Client: What surface of the target does this nanobody cover?

The target is a DUF503 domain-containing protein from Filifactor: MKIGILEITLLLYEVNSLKEKRIILKSLIQKLKNRYNISISEISYNDVWKNAKIGIAAVSNSKSHLDSTLDHILDFIDTDGRMEMIDVKREVIL

The starting nanobody is: EVQLVESGGGLVQAGGSLRLSCVASGINIGSNLMAWYRQPPGNERDWVATIRSRITIYADSVKGRFTVSRDNAKNTLYLQMNSLEPEDTATYYCWDLGNKIWGQGTLVTVSS

In silico complex, binder last:
Amino acid sequence: MKIGILEITLLLYEVNSLKEKRIILKSLIQKLKNRYNISISEISYNDVWKNAKIGIAAVSNSKSHLDSTLDHILDFIDTDGRMEMIDVKREVIL
Amino acid sequence: EVQLVESGGGLVQAGGSLRLSCVASGINIGSNLMAWYRQPPGNERDWVATIRSRITIYADSVKGRFTVSRDNAKNTLYLQMNSLEPEDTATYYCWDLGNKIWGQGTLVTVSS
């Protein structure tokens, strides 16, 4: 069993409240869960409205499938106009 | 047409260095999310590094030895490989994630 892990730190554009932040994050998290078979949640900066850290885990018996899944997730977030990735940690546990 | 072409591969002794180039045409690689992969003989492709703007991330096996950079004026992505080991022997591929385009690969052979 192989585990793919992403920890992504985001800067949220044009956010003026924690309510606005939560709407954007909930939208992003739901879109990713709908597209990819992953576990995902906000893991830091819960009380900071312009920043978020999300943690993502995926399992597979194929490292190449995990690498592809992690790449597609990064690309999906990168093309969202509401946020910028400012840090990324990526690991595959074999 | 959109094309990525890798070059700079070759035979090098363990402990040596190589710099790979990935030249893009038909697209501007500027801020694109780009990656290096490698395929060792008889194995599947394996992730090496990812770059987007200022963010670079590396596989644990190459961290501290390999460096990704880009030259936007030349529309080129680089992989500087230092302290090469025989286990680094592979065909190296450039990957543009957004455009979903692979290069043709360049072979790196590290002899002991």

Consultant: It covers an acidic helix, carrying target D67, D71, D75 and D78, and a strand that includes M85, I86, V88 and R90. Numbering is sequential along each chain, with no antibody scheme. Every structure and effect here is predicted, and none is measured. Each trial is compared with the best design so far, the parent sequence.

Client: Trial 1 makes the binder mutations R52V and I57V. R52 forms a salt bridge with target D78, and I57 rests against target V88 and R90. What happens?

Consultant: Computed binding goes down sharply. No reliable pose emerges, so contacts cannot show which mutation matters.

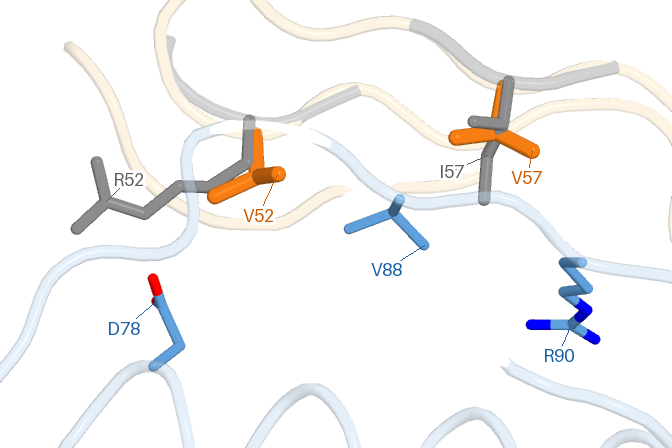
R52V and I57V overlaid on the parent pose near target D78, V88 and R90, with old side chains gray, new ones orange and target residues blue. Here and below, any dashes link polar atoms that lie close in one sampled model; the text goes by what most predictions agree on, which may be fewer bonds.

Client: Trial 2 pairs R52I, beside target D78, with L97N, replacing a CDR3 leucine that touches target D71.

Consultant: Predicted affinity is far lower. The binder's placement is uncertain, leaving the cause open.

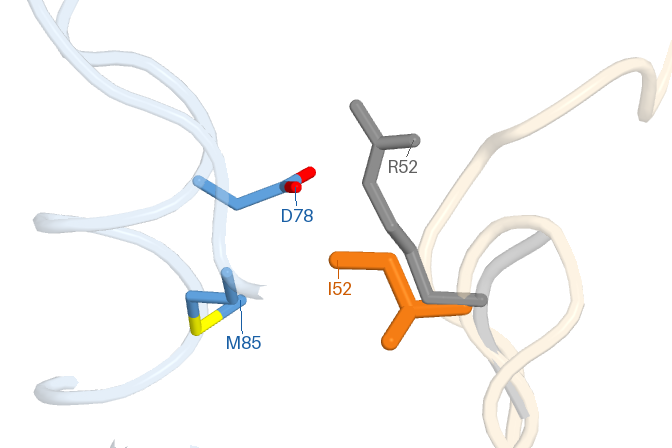
R52I overlaid on the parent pose near target D78 and M85.

Client: Trial 3 combines L33P and L97A. L33, in CDR1, lies against target L74 and D75, and L97 against target D71.

Consultant: A large predicted loss, with no dependable structure. Shortening both leucines may remove too much contact with the helix.

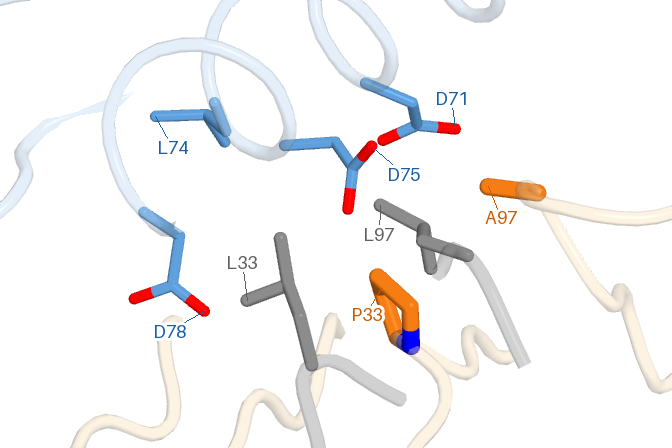
L33P and L97A with target D71, L74 and D75.

Client: What about trial 4, L33V and G98Q? L33 meets target L74 and D75, while G98 only grazes that aspartate.

Consultant: The modelled interaction gets much weaker, and there are no trustworthy contacts to explain it.

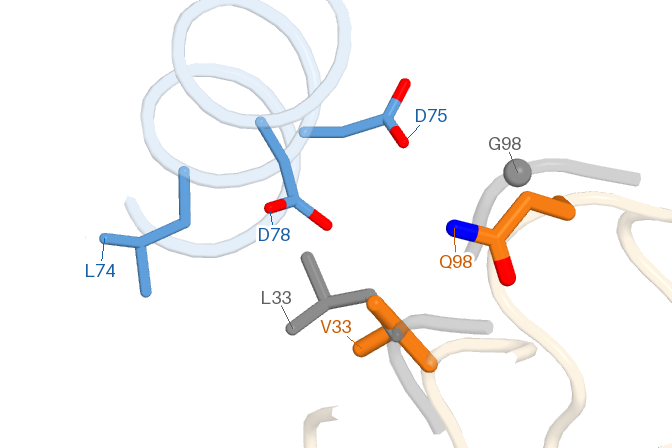
L33V and G98Q with target L74, D75 and D78.

Client: Trial 5 makes L33R and L97F, where the leucines cover target D71, L74 and D75.

Consultant: This is predicted to be strongly deleterious, and the pose is unresolved. Adding positive charge near the acidic helix is apparently insufficient in this pairing.

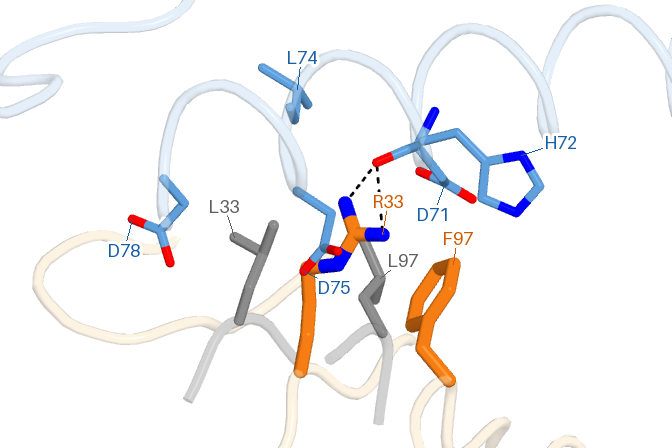
L33R and L97F with target D71, L74 and D75.

Client: Trial 6 changes the same helix contacts with L33F and L97E.

Consultant: Computed binding goes far down. No pose is convincing, though glutamate could plausibly be repelled by target D71.

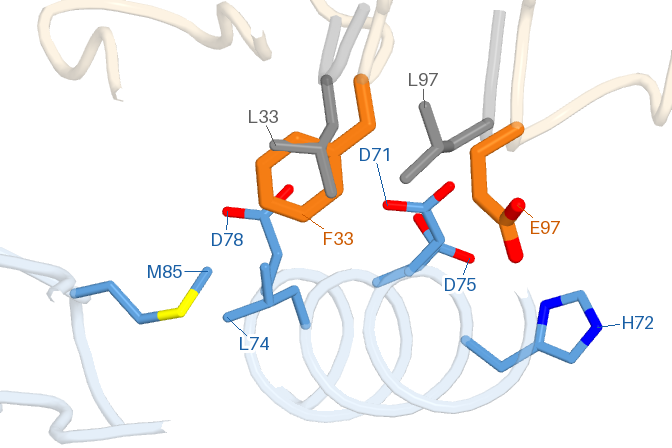
L33F and L97E with target D71, L74 and M85.

Client: Trial 7 is I55V with L97S. I55, in CDR2, sits against target M85, I86 and V88, and L97 against target D71.

Consultant: Predicted affinity is much lower. Smaller side chains might loosen both patches, but no firm geometry supports that guess.

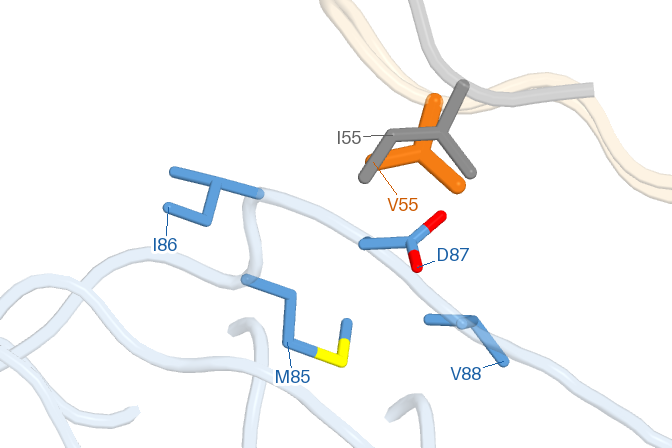
I55V with target M85, I86 and V88.

Client: Trial 8 makes I55A and I57Q. Together these isoleucines cover target M85, I86, V88 and R90.

Consultant: The predicted loss is large, with no settled pose. Stripping hydrophobic contact from the strand is a possible cause.

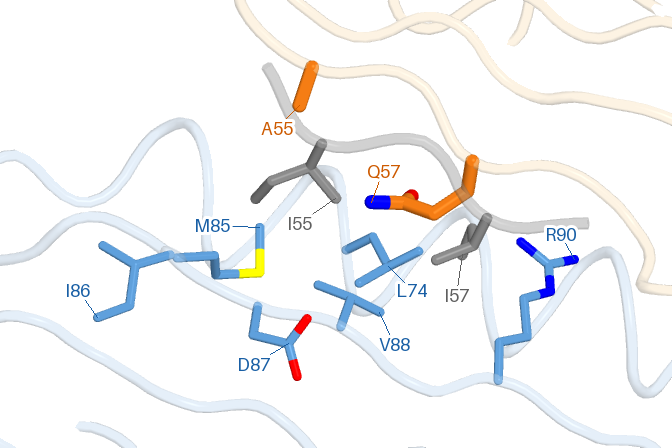
I55A and I57Q with target M85, V88 and R90.

Client: Trial 9 tries L33F and L97T, replacing the leucines on target L74, D75 and D71.

Consultant: It is predicted to be neutral, so the parent sequence stays. F33 contacts target L74, D78 and M85, T97 still meets target D71, and binder R52 loses its packing against target D78. Only position 97 differs from trial 6, so threonine fares better than glutamate here, probably by avoiding charge repulsion.

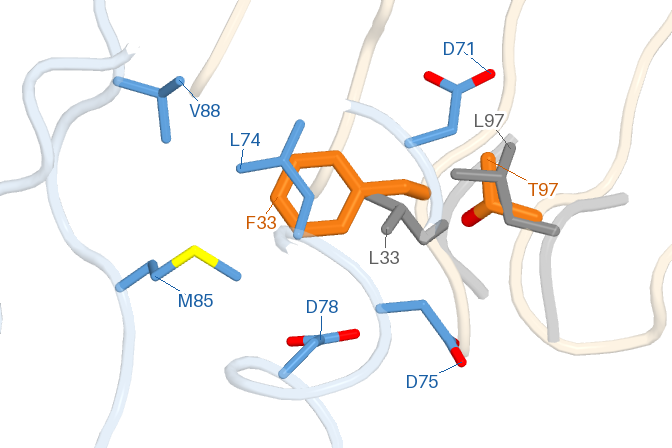
L33F and L97T with target D71, L74, D78 and M85.

Client: Trial 10 has R52F and L97I, at the salt bridge to target D78 and the contact with target D71.

Consultant: The modelled interaction gets far weaker. The binder adopts a different pose, with F52 on target I5, I43 and G55, and I97 on target I93. That suggests the pair suits the original site poorly.

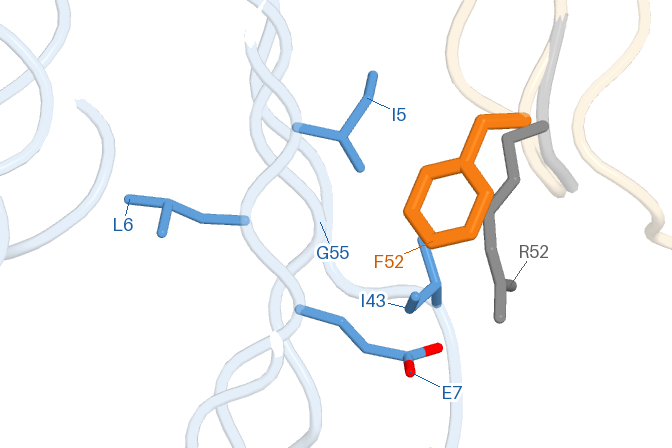
R52F near target I5, I43 and G55, with the parent overlaid on the variant's pose.

Client: Trial 11 makes T50Q and R54N in CDR2. T50 just brushes target R90, and R54 has no consistent partner.

Consultant: Computed binding goes down steeply. The complex is poorly defined, and those sparse contacts do not explain why.

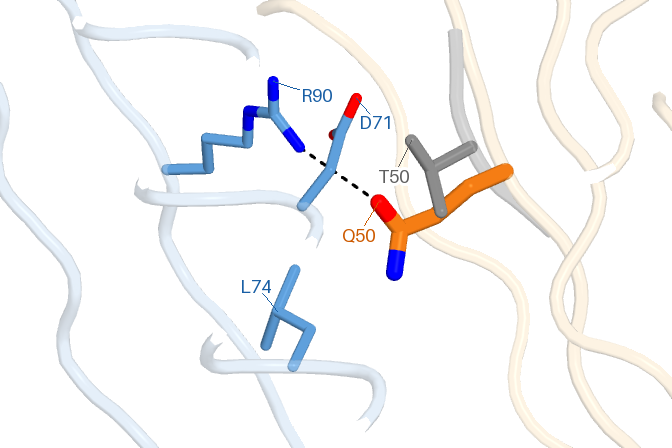
T50Q with target D71, L74 and R90.

Client: And trial 12, I57L with L97Y? I57 touches target V88 and R90, and L97 touches target D71.

Consultant: A large predicted loss, without a credible pose. Tyrosine may be too bulky there, but its effect is not isolated.

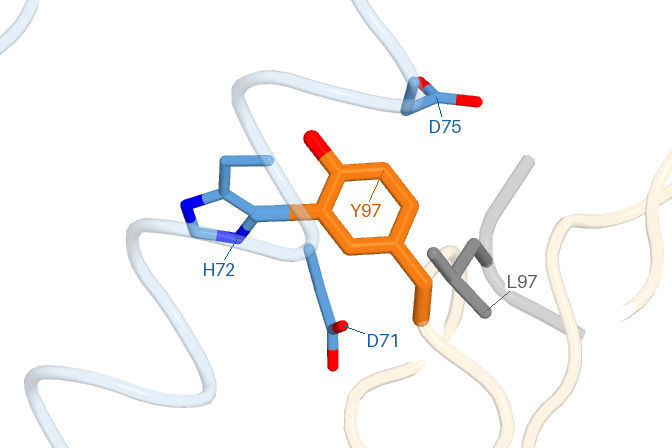
L97Y with target D71, H72 and D75.

Client: Trial 13 combines R52F and L97Y, changing the partners of target D78 and D71.

Consultant: The pair is predicted to be highly deleterious. Two aromatic rings might crowd the helix, although their placement is unclear.

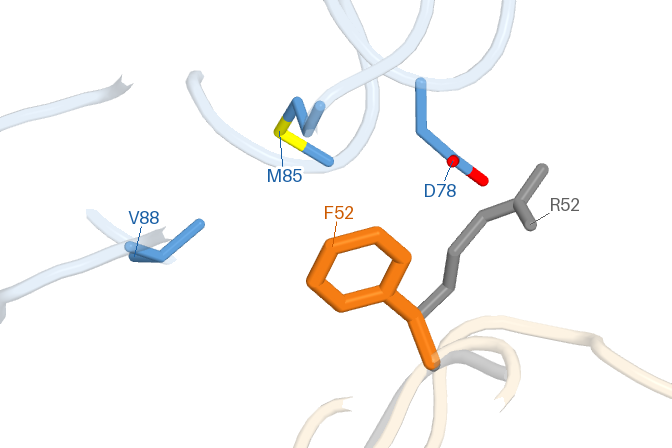
R52F overlaid on the parent pose near target D78, M85 and V88.

Client: Trial 14 is T50K and I57L. T50 skims target R90, while I57 leans on it and on target V88.

Consultant: Predicted affinity is far lower. Lysine could repel that arginine, but without a reliable pose this is conjecture.

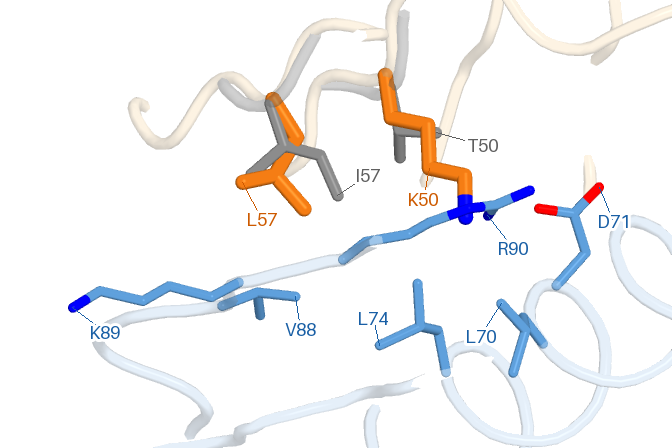
T50K and I57L overlaid on the parent pose near target D71, V88 and R90.

Client: Trial 15 makes I55L and L97P. I55 contacts target M85, I86 and V88, and L97 contacts target D71.

Consultant: Computed binding goes up, and this becomes the parent sequence. L55 meets target M85, D87 and V88. P97 keeps the contact with target D71 and adds a backbone hydrogen bond to target H72.

In the framework, Y37 gains packing against target D71, and E44 and the R45 backbone engage target K63. Binder D60 no longer lies near the like-charged target E91. L33's contact with target D75 and E44's hydrogen bond to target S64 are lost. The binder may sit better along the helix, though neither mutation can take sole credit.

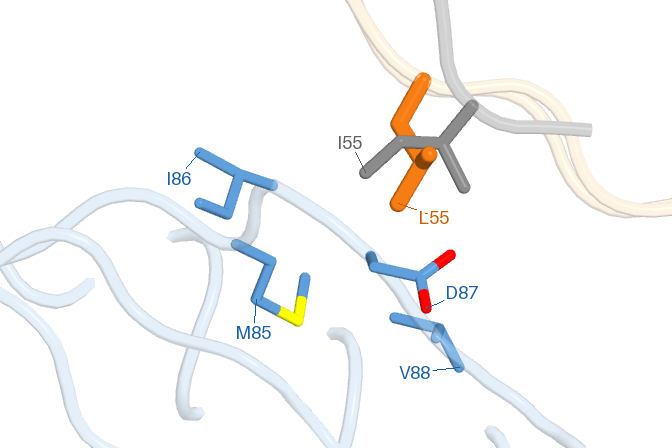
I55L with target M85, I86, D87 and V88.

Client: Trial 16 adds N32H and R52V. N32 has no steady partner, and R52 forms the salt bridge with target D78.

Consultant: The modelled interaction gets stronger, and both mutations join the parent sequence. H32 only grazes target D75, while V52 nestles against target D78 and M85. Binder L33, L55 and P97 gain packing against target D75, I86 and H72 respectively, and Y37 loses its packing against target D71.

Closer fit may compensate for the salt bridge. R52V also appears in trial 1's large predicted loss, so the accompanying mutations seem to matter.

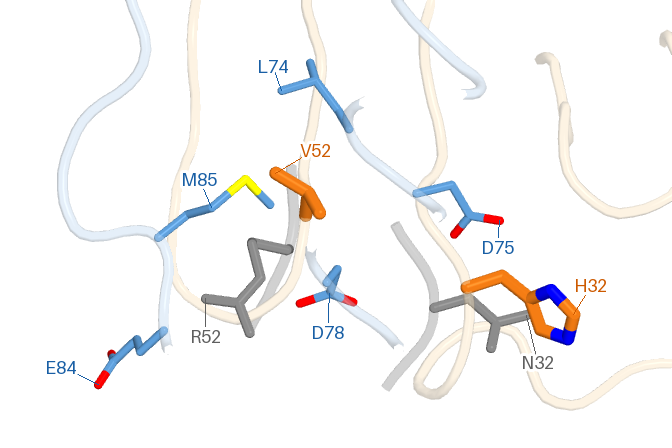
N32H and R52V with target D75, D78 and M85.

Client: Trial 17 makes L33W and L55V. L33 touches target L74 and D75, with a backbone hydrogen bond to the latter, and L55 spans target M85 through V88.

Consultant: Predicted affinity is much lower. W33 contacts target D71, L74 and D75, hydrogen bonding to the last, and binder S53 bonds to target D78. However, V55 loses target M85, and P97 loses target D71 and H72. The bulky tryptophan may displace CDR3 while valine covers less of the strand.

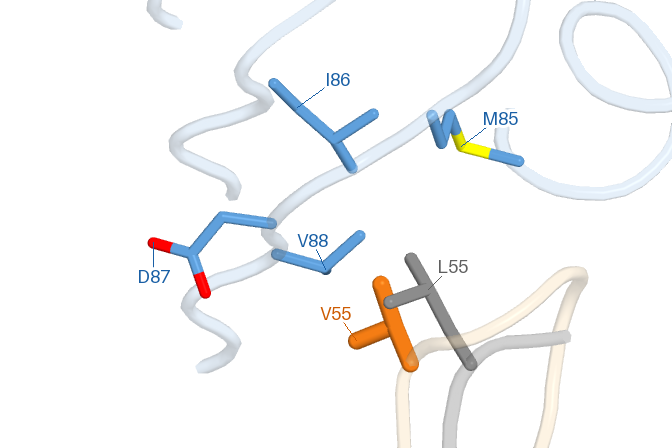
L55V with target M85, I86, D87 and V88.

Client: Trial 18 pairs T50A with L55K. In this parent sequence, T50 lightly touches target D71, and L55 spans target M85 through V88.

Consultant: A large predicted loss. A50 has no stable contact, and K55 keeps only target I86, hydrogen bonding to its backbone. Binder Y37 and I57 lose target R90, although S53 gains hydrogen bonds to target D78. The new polar bonds apparently cannot replace broad contact with the strand.

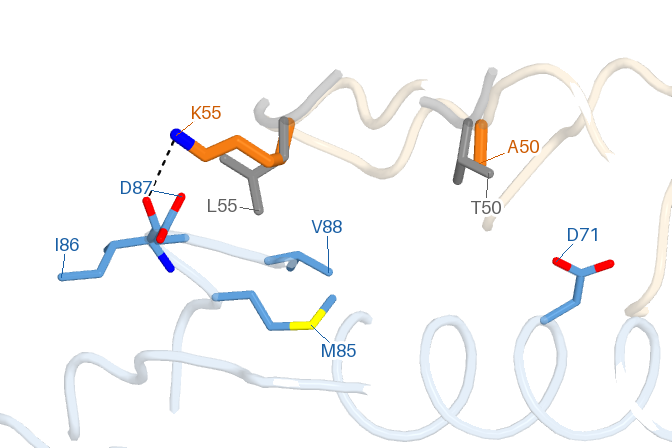
T50A and L55K with target D71, M85, I86 and V88.

Client: Which design comes out best overall?

Consultant: The one from trial 16, carrying N32H, R52V, I55L and L97P. Its predicted affinity is far higher than the starting design's, and its interface is modelled with confidence.

Its sequence is: EVQLVESGGGLVQAGGSLRLSCVASGINIGSHLMAWYRQPPGNERDWVATIVSRLTIYADSVKGRFTVSRDNAKNTLYLQMNSLEPEDTATYYCWDPGNKIWGQGTLVTVSS

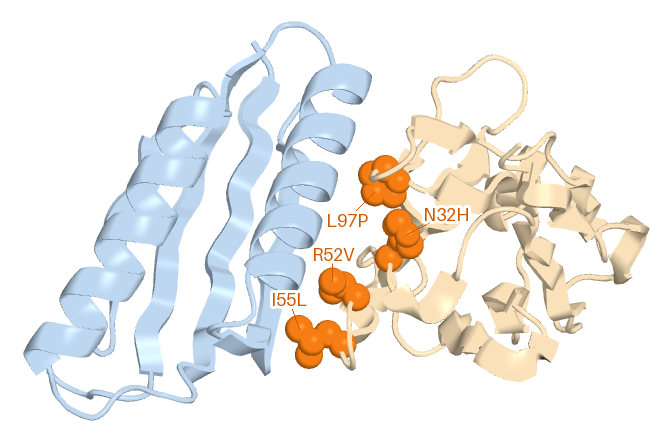
The whole final complex, with the target pale blue, the binder pale orange and side chains that differ from the start as orange spheres.

Client: What does this target want from a binder?

Consultant: The predictions favor moderately sized nonpolar side chains in the loops, despite the acidic surface. Binder L55 and I57 cover the strand, V52 links target D78 and M85, L33 lies on target L74 and D75, and P97 fits against target D71 and H72.

Aromatic and charged residues complete the interface. Binder Y37 and W95 hydrogen bond to target D71, and Y37 and W47 engage target R90. Binder D46 and R54 form salt bridges with target K63 and E84 respectively.

The clearest thing to avoid is glutamate at binder position 97. The predictions also disfavor designs with aromatics at 97, smaller or charged residues at 55, tryptophan at 33, or replacements for T50 and I57. Those warnings are tentative, because every mutation comes paired with another.